Client: What surface of the target, a bacterial HTH hxlR-type domain-containing protein, does this nanobody cover?

Target: MRWEELSEQPCSLARVLAILGDRWTLLVLRDCFLGVRRFDDFERSLGVTRHVLADRLKRLVEAEILAKVPYQERPLREEYRLTEKGMELYPAILSLVNWGDRHLAGVEGPPLEHVHKHCGQHMHGVLVCSECGEPLHARDVTVREGLFWKGRLLRRG

Starting nanobody: QVQLQESGGGLVQPGGSLRLSCAASGRDYSVLEMGWFRQAPGKGREFVASINTIFGITDYTDSVKGRFTISRDNAKNTMYLQMNNLKPEDTATYYCARDGAGDGYVHDPANYHWGQGTQVTVSS

Predicted structure:
Amino acid sequence: MRWEELSEQPCSLARVLAILGDRWTLLVLRDCFLGVRRFDDFERSLGVTRHVLADRLKRLVEAEILAKVPYQERPLREEYRLTEKGMELYPAILSLVNWGDRHLAGVEGPPLEHVHKHCGQHMHGVLVCSECGEPLHARDVTVREGLFWKGRLLRRG
Amino acid sequence: QVQLQESGGGLVQPGGSLRLSCAASGRDYSVLEMGWFRQAPGKGREFVASINTIFGITDYTDSVKGRFTISRDNAKNTMYLQMNNLKPEDTATYYCARDGAGDGYVHDPANYHWGQGTQVTVSS
Repeated sequence: MRWEELSEQPCSLARVLAILGDRWTLLVLRDCFLGVRRFDDFERSLGVTRHVLADRLKRLVEAEILAKVPYQERPLREEYRLTEKGMELYPAILSLVNWGDRHLAGVEGPPLEHVHKHCGQHMHGVLVCSECGEPLHARDVTVREGLFWKGRLLRRG
Repeated sequence: QVQLQESGGGLVQPGGSLRLSCAASGRDYSVLEMGWFRQAPGKGREFVASINTIFGITDYTDSVKGRFTISRDNAKNTMYLQMNNLKPEDTATYYCARDGAGDGYVHDPANYHWGQGTQVTVSS
């Protein structure tokens, strides 16, 4: 299956991967959450070629995860800011970072410590149920077909 | 719960220098962006300079580039603005700002926590 065909599958994760399923795209997004907004600063941070960077930023803008915002008129210069849609990806990025900190950080410990602004504590994210607030683990969740897809996802001959 | 206190303002002649400091007290925890804004009488607050705390990326409004330098001392949790070659048009109340608690756009000045301000007056 070609990469660009993922967005056509009735699978939300496949659709996400069509946009974000590339290491440079995820690292650009991480830098956005760390306050990087301008092309040259992304380039310096990531060390990726300008062509690759331009392509990844373009895809994030097309997906409305980033928006180009003018900060200078003459000559026109723009920066990339997270949209509200883009801000909603933070918990997913944090979860990947939390997993990486636990399993990949070695003896030096995690590269960055995450601090919750309101309570002031070093922390990690915890995924909870939207209906009861209990922490979730993989064995706590089951699935069923959505109303439109009932009988349509797994067809039998 | 963070309180920001500016200091270092004063009266100086054109061409002179001042160094502003911004110290935080209370619950002062890591933030992504800190900066300086200024307000002249009868005008709105305008951006002067900012610094990103992770990457050290700085930004300046055009009128102060080459004259002002923003810096941060992580050990003292203090931000500085070194102002050189001051001009009468730099006269203003200078405010330090940090991105606020809560979510909005973390880089939106409307969501910053503000200090009380320190007066800078440049006149002969």

Consultant: It covers an arginine-rich loop following the helix that ends at Leu34, neighbouring helices and strands, and a loop around Lys117. Numbering runs sequentially along each chain. All structures and binding effects here are computed by scoring predicted interfaces, not measured. Each variant changes the nanobody and is compared with the reference, the best design so far.

Client: What does p.His107Arg do? This CDR3 histidine hydrogen-bonds to and rests against target Arg37.

Consultant: Predicted binding is reduced, and no reliable pose emerges. In this arrangement, arginine may bring positive charge too near target Arg37.

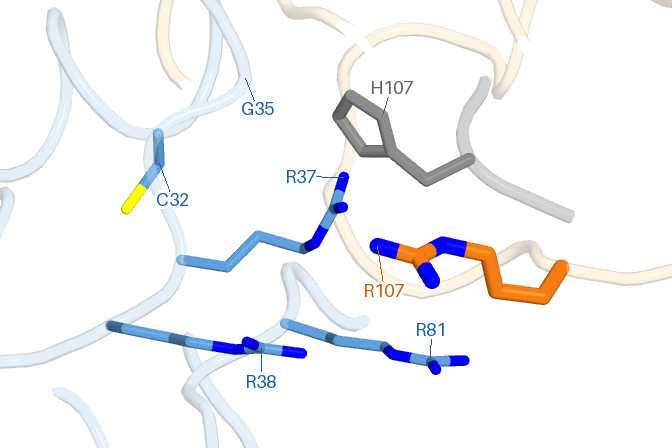
The p.His107Arg change overlaid on the reference pose near target Arg37 and Arg38, with the old side chain gray, the new orange and target residues blue. Each close-up shows one of several predicted models, with close polar atoms joined by dashes; the discussion ignores those that don't recur across predictions.

Client: How about p.Ile57Tyr, p.Asp59Trp and p.Asp99Trp? In CDR2, Ile57 touches target Asp41 and Asp59 pairs with Arg38; CDR3's Asp99 pairs with Lys117.

Consultant: They are predicted to diminish binding sharply, leaving the pose uncertain. Trading two salt bridges for bulky rings probably suits this basic surface poorly.

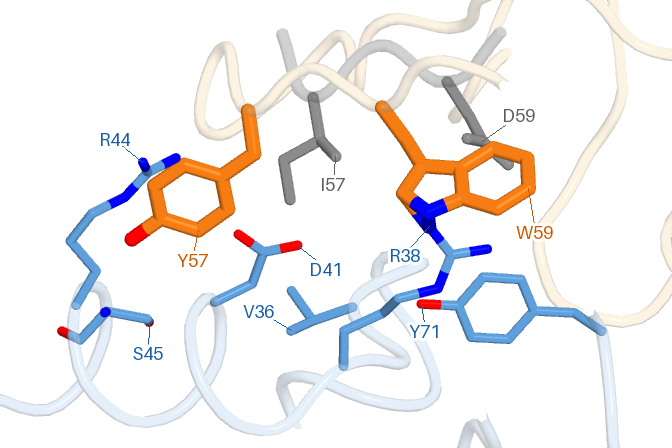
Changes p.Ile57Tyr and p.Asp59Trp near target Arg38 and Asp41.

Client: And p.Phe55Tyr, p.Ile57Tyr and p.Asp103Ser? CDR2's Phe55 lies on target Leu34 and Val36, Ile57 meets Asp41, and CDR3's Asp103 has no steady partner.

Consultant: Predicted binding is improved, making this the reference. The pose shifts: Tyr55 adds a hydrogen bond to target Asp31, while Tyr57 spans Asp41, Arg44 and Ser45, bonding to Ser45's backbone. Ser103 grazes Arg37. Rings that both pack and hydrogen-bond plausibly help, though no change is isolated.

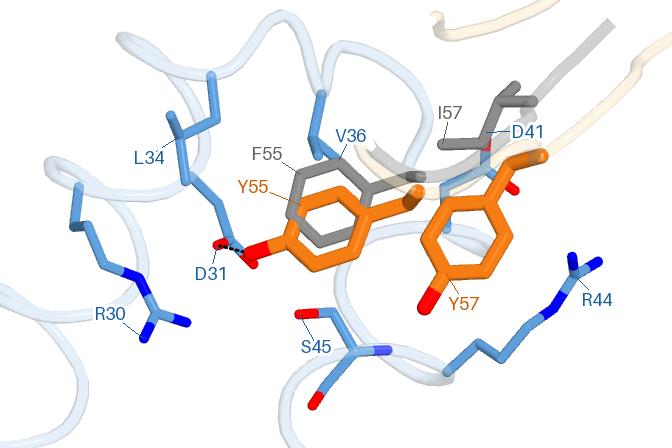
Changes p.Phe55Tyr and p.Ile57Tyr with target Asp31, Leu34, Asp41 and Ser45.

Client: What about p.Asn52Ile, p.Gly102Pro and p.His107Arg? CDR2's Asn52 hydrogen-bonds to the target backbone at Leu34 and Gly35, CDR3's Gly102 lacks steady contacts, and His107 now touches Val69.

Consultant: Predicted binding is greatly reduced, with no dependable pose. Isoleucine cannot make asparagine's side-chain hydrogen bonds, which may contribute.

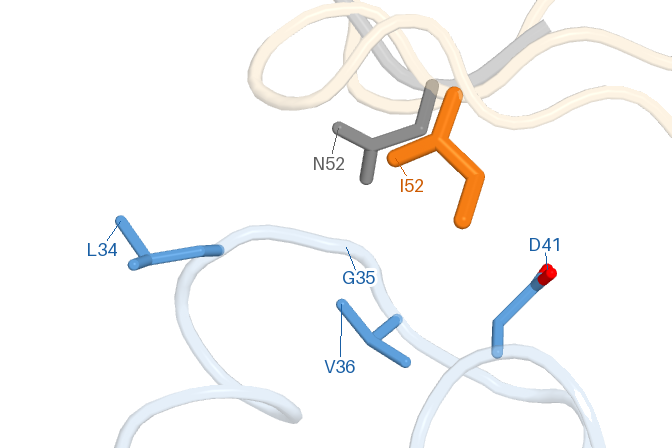
The p.Asn52Ile change beside target Leu34 and Gly35.

Client: And p.Gly102Pro alone, at that non-contacting position?

Consultant: Predicted binding is essentially unchanged, so the reference stays. Proline reaches target Met87, apparently with little net benefit.

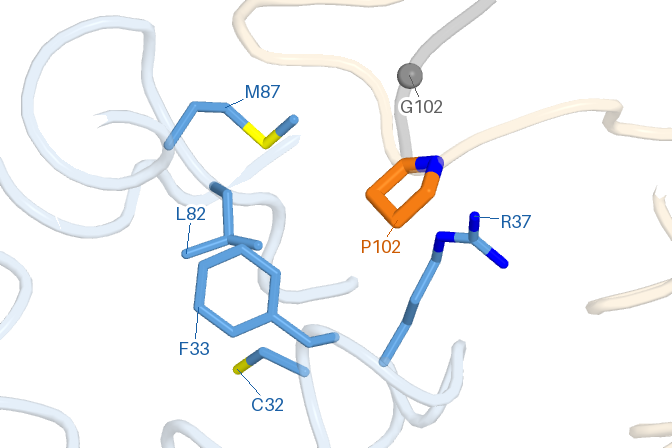
The p.Gly102Pro change near target Phe33 and Met87.

Client: Suppose p.Asn52Ile and p.His107Arg come with p.Thr53Val? Asn52 holds the target backbone, His107 touches Val69, and neighbouring Asn52, Thr53 has no steady partner.

Consultant: That is predicted to diminish binding greatly. Ile52 merely rests against target Gly35 and Val36, Val53 stays unengaged, and Arg107 reaches Tyr71 and Arg81 but sits near Arg38. Lost hydrogen bonds and charge repulsion could both matter.

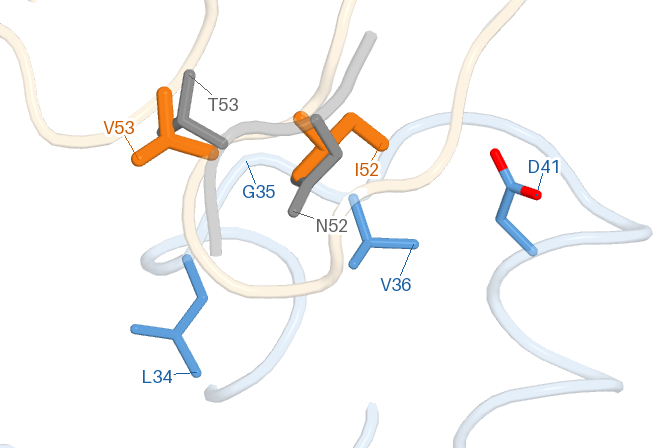
Changes p.Asn52Ile and p.Thr53Val near target Leu34, Gly35 and Val36.

Client: What if p.Asn52Ile and p.His107Arg join p.Asp99Asn instead? Asp99 now forms salt bridges with target Arg37 and Arg81.

Consultant: Predicted binding is strongly reduced, and the nanobody cannot be placed confidently. Neutralising Asp99 may compound the loss of Asn52's bonds.

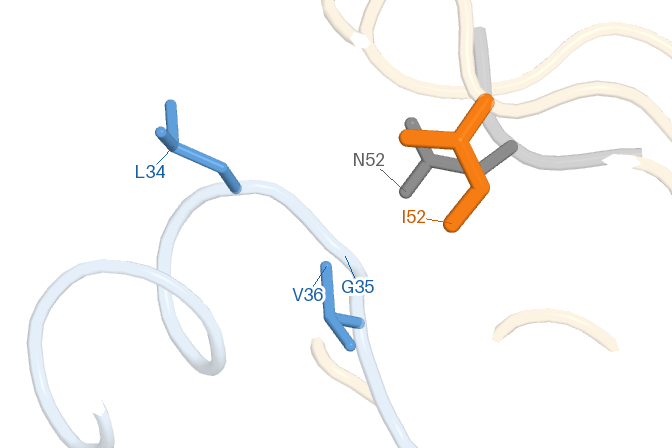
The p.Asn52Ile change near target Leu34, Gly35 and Val36.

Client: How do p.Arg27Met, p.Asn52Ile and p.Asp99Ser fare? CDR1's Arg27 hydrogen-bonds to target His118's backbone; Asn52 and Asp99 have the partners just described.

Consultant: The trio is predicted to diminish binding severely, without a trustworthy pose. All three positions give up a polar interaction, so the cause cannot be narrowed down.

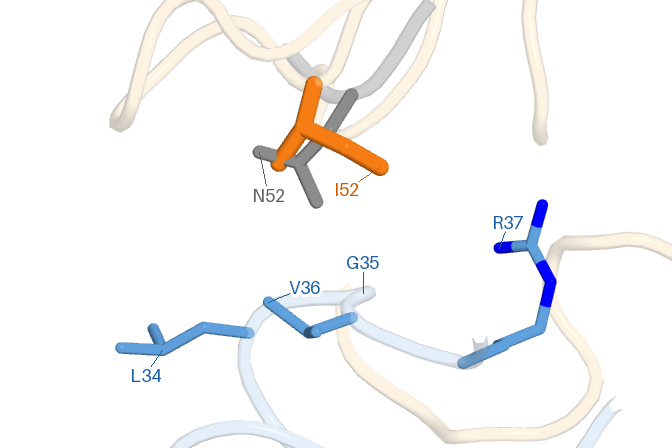
The p.Asn52Ile change with target Leu34 through Arg37.

Client: What does p.His107Arg do alone in this reference, where histidine touches target Val69?

Consultant: Predicted binding is markedly reduced. Arginine finds no steady partner, though losing the Val69 contact hardly explains so large an effect.

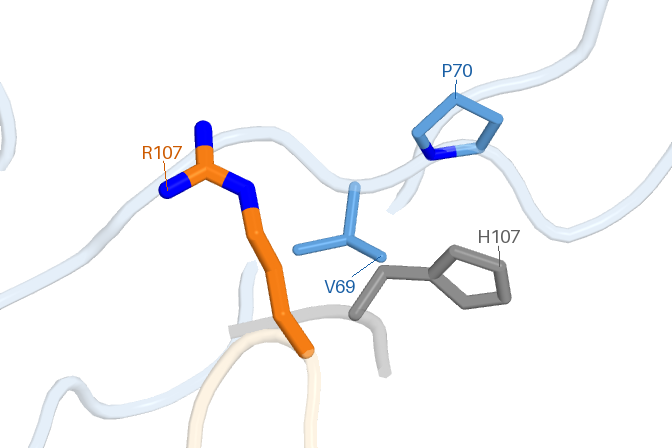
The p.His107Arg change near target Val69 and Pro70.

Client: And p.Arg27Gly, p.Ser30Ala and p.Tyr55Phe? Arg27 bonds to target His118, CDR1's Ser30 brushes Lys117, and Tyr55 engages Asp31, Leu34 and Val36.

Consultant: Here predicted binding is reduced. Gly27 and Ala30 make no lasting contact; Phe55 keeps target Leu34 and Val36 but loses Asp31. The missing hydroxyl may be partly responsible.

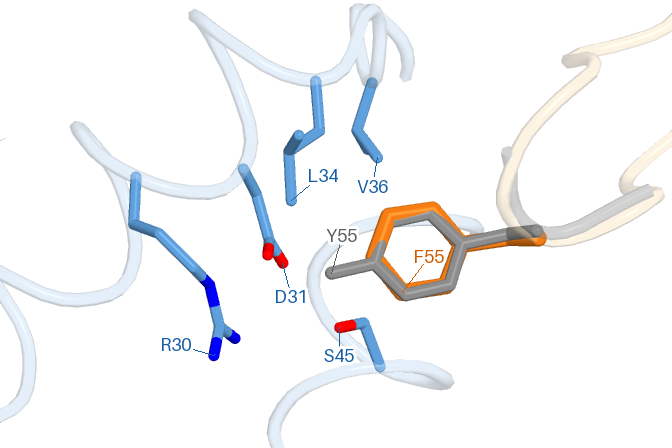
The p.Tyr55Phe change with target Asp31, Leu34 and Val36.

Client: What about p.Gly102Pro, p.Tyr105Ser and p.His107Arg? Gly102 is unengaged and His107 touches target Val69. CDR3's Tyr105 hydrogen-bonds to Glu84 and, backbone to backbone, Leu82, and also touches Met87.

Consultant: This combination is predicted to boost binding and becomes the reference. The pose shifts: Ser105 hydrogen-bonds to target Glu79 and lies against Arg81, while Pro102 skims the Phe33 region. Arg107 rests on Tyr71 and bonds to Gln72, despite nearby Arg38 and Arg77. Neither proline nor arginine helps alone, so the smaller residue at 105 may let CDR3 settle differently.

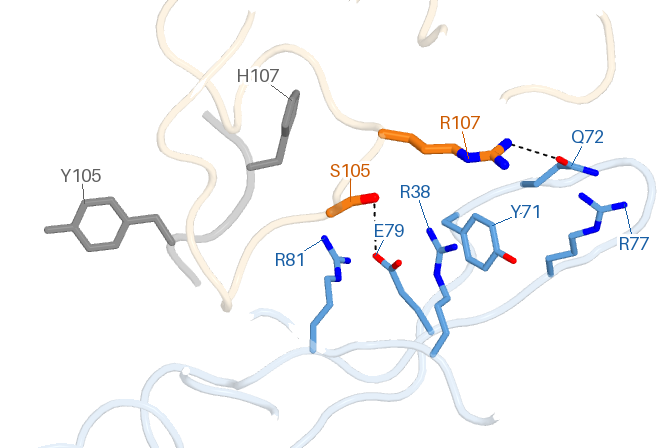
Changes p.Tyr105Ser and p.His107Arg near target Tyr71, Glu79 and Arg81, with the old binder overlaid on the new pose.

Client: How about p.Tyr29Phe, p.Asp99Ile and p.Ser105Gly? CDR1's Tyr29 leans on target Lys117, Asp99 pairs with that lysine, and Ser105 meets Glu79 and Arg81.

Consultant: Predicted binding is heavily reduced, and the pose is unresolved. Removing a charge and two hydroxyls probably costs polar contacts, and glycine may loosen CDR3.

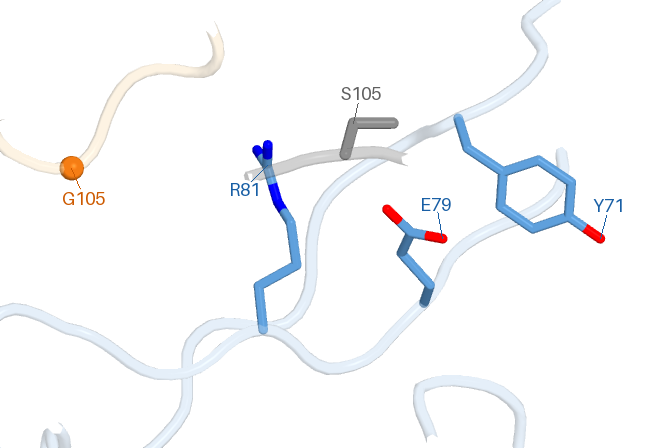
The p.Ser105Gly change overlaid on the reference pose near target Glu79 and Arg81.

Client: And p.Ser30Gly, p.Gly100Asp and p.Ala101Asp? Ser30 and CDR3's Gly100 lack steady partners, while Ala101's backbone bonds to target Arg37.

Consultant: With these, predicted binding is improved, giving a new reference. Asp100's backbone bonds to target Lys117, Asp101 keeps the Arg37 bond, and Gly30 grazes Lys117, although Asp99 loses its salt bridge. Extra negative charge may suit the basic surface, but neither new aspartate forms a salt bridge.

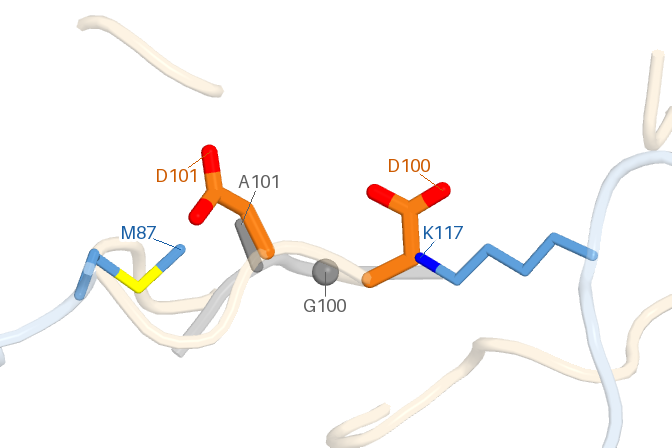
Changes p.Ala101Asp and p.Gly100Asp near target Met87 and Lys117.

Client: What of p.Ile54Val, p.Tyr55Met and p.Thr58Ile in CDR2? Ile54 touches target Leu34, Tyr55 engages Asp31, Leu34 and Val36, and Thr58's backbone bonds to Arg38.

Consultant: These are predicted to diminish binding. Val54 and Met55 retain the hydrophobic contacts, but the bonds to target Asp31 and Arg38 disappear. That again suggests a role for Tyr55's hydroxyl, without isolating it.

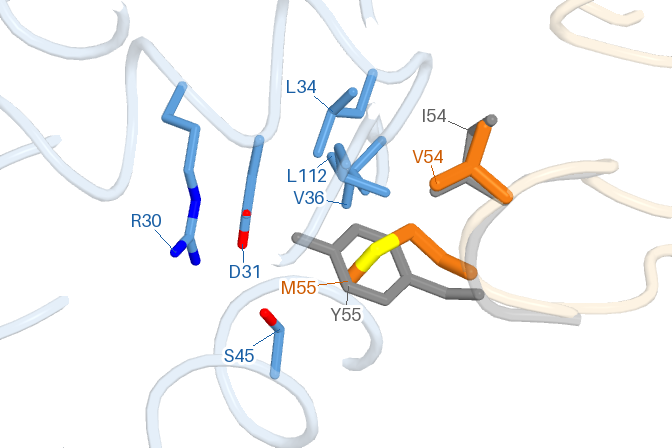
Changes p.Tyr55Met and p.Ile54Val with target Asp31, Leu34 and Val36.

Client: Does p.Val106Ile matter? This CDR3 valine has no steady target contact.

Consultant: It is predicted to boost binding and is carried into the reference. Isoleucine also stays clear of the target, and the nanobody loses Thr58's bond to Arg38 and an Arg107 salt bridge to Glu79. The contacts do not explain the gain.

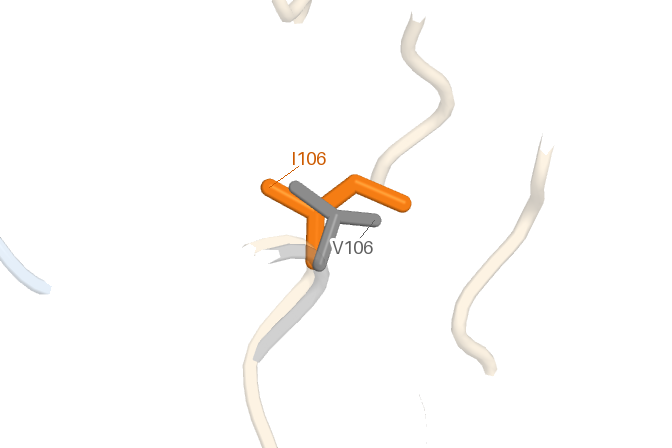
The p.Val106Ile change, with no target residue close enough to draw.

Client: And p.Tyr29Arg, p.Asn52Glu and p.Arg107His? Tyr29 covers target Val115, Lys117 and Gly120, Asn52 holds the Leu34 and Gly35 backbone, and Arg107 rests on Tyr71.

Consultant: Predicted binding is greatly reduced. Arg29 keeps only target Lys117, Glu52 hardly reaches the backbone, and His107 retains Tyr71. Lost packing and hydrogen bonds probably outweigh new salt bridges elsewhere.

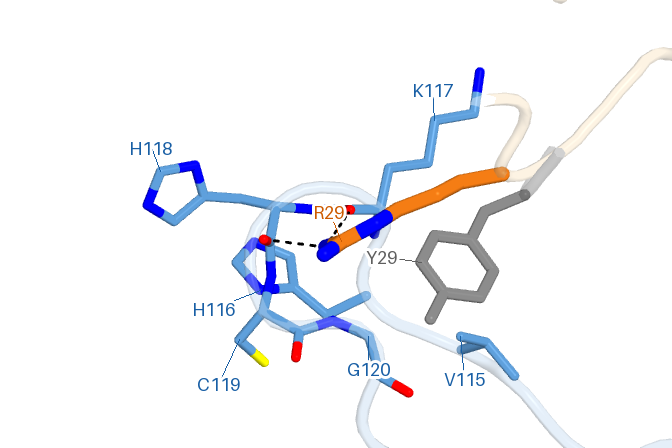
The p.Tyr29Arg change beside target Val115, Lys117 and Gly120.

Client: What about p.Asp59Ser? Asp59 lies against target Arg38 and forms a salt bridge with it.

Consultant: That change is predicted to diminish binding sharply. Serine still touches and hydrogen-bonds to target Arg38, and salt bridges appear elsewhere, which suggests the charge at this particular position matters.

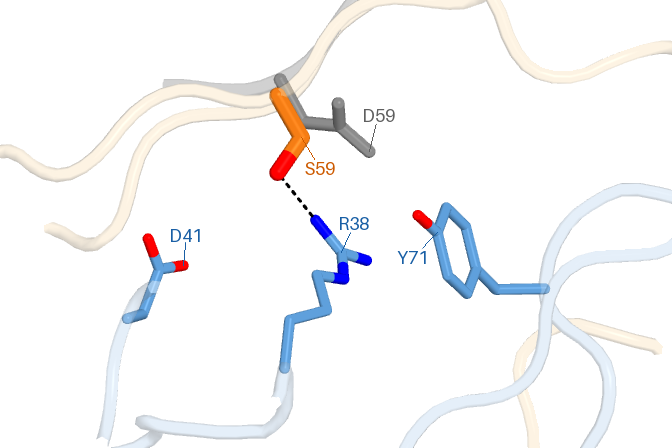
The p.Asp59Ser change beside target Arg38, Asp41 and Tyr71.

Client: Which design comes out best overall?

Consultant: The reference completed by p.Val106Ile. It also carries p.Ser30Gly, p.Phe55Tyr, p.Ile57Tyr, p.Gly100Asp, p.Ala101Asp, p.Gly102Pro, p.Asp103Ser, p.Tyr105Ser and p.His107Arg. Its modelled interface is confident, and predicted binding is greatly improved over the start.

Its sequence: QVQLQESGGGLVQPGGSLRLSCAASGRDYGVLEMGWFRQAPGKGREFVASINTIYGYTDYTDSVKGRFTISRDNAKNTMYLQMNNLKPEDTATYYCARDDDPSGSIRDPANYHWGQGTQVTVSS

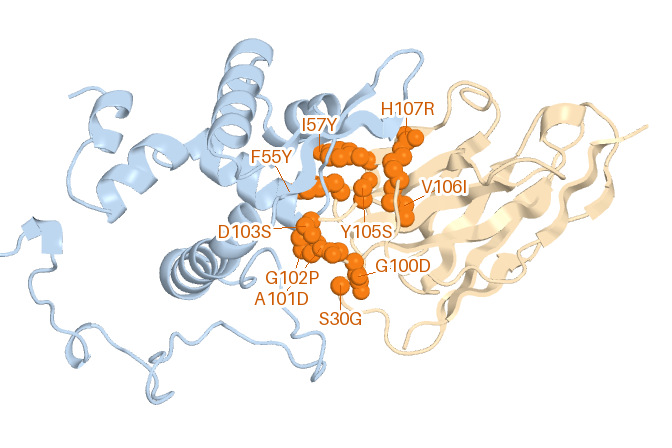
The whole final complex, with the target pale blue, the binder pale orange and side chains differing from the start as orange spheres.

Client: So what does this target want from a binder?

Consultant: The predictions favor a negative charge at nanobody position 59, facing target Arg38, which a single change supports directly. From combined changes, they favor asparagine at 52 for the target's Leu34 and Gly35 backbone, tyrosine at 55 for Asp31 and the Leu34 and Val36 patch, tyrosine at 57 along Asp41 to Ser45, and tyrosine at 29 against the Lys117 loop.

In CDR3, they favor backbone hydrogen bonds to target Arg37, aspartates at 100 and 101, proline at 102 against Phe33 and Met87, small polar serine at 105 for Glu79, and isoleucine at 106. Arginine at 107 is favored only alongside Pro102 and Ser105.

They disfavor neutralising Asp59 or stripping Tyr55's hydroxyl. Replacing Asn52 or Asp99 also looks risky: every such variant is predicted to diminish binding greatly, though always with other changes present.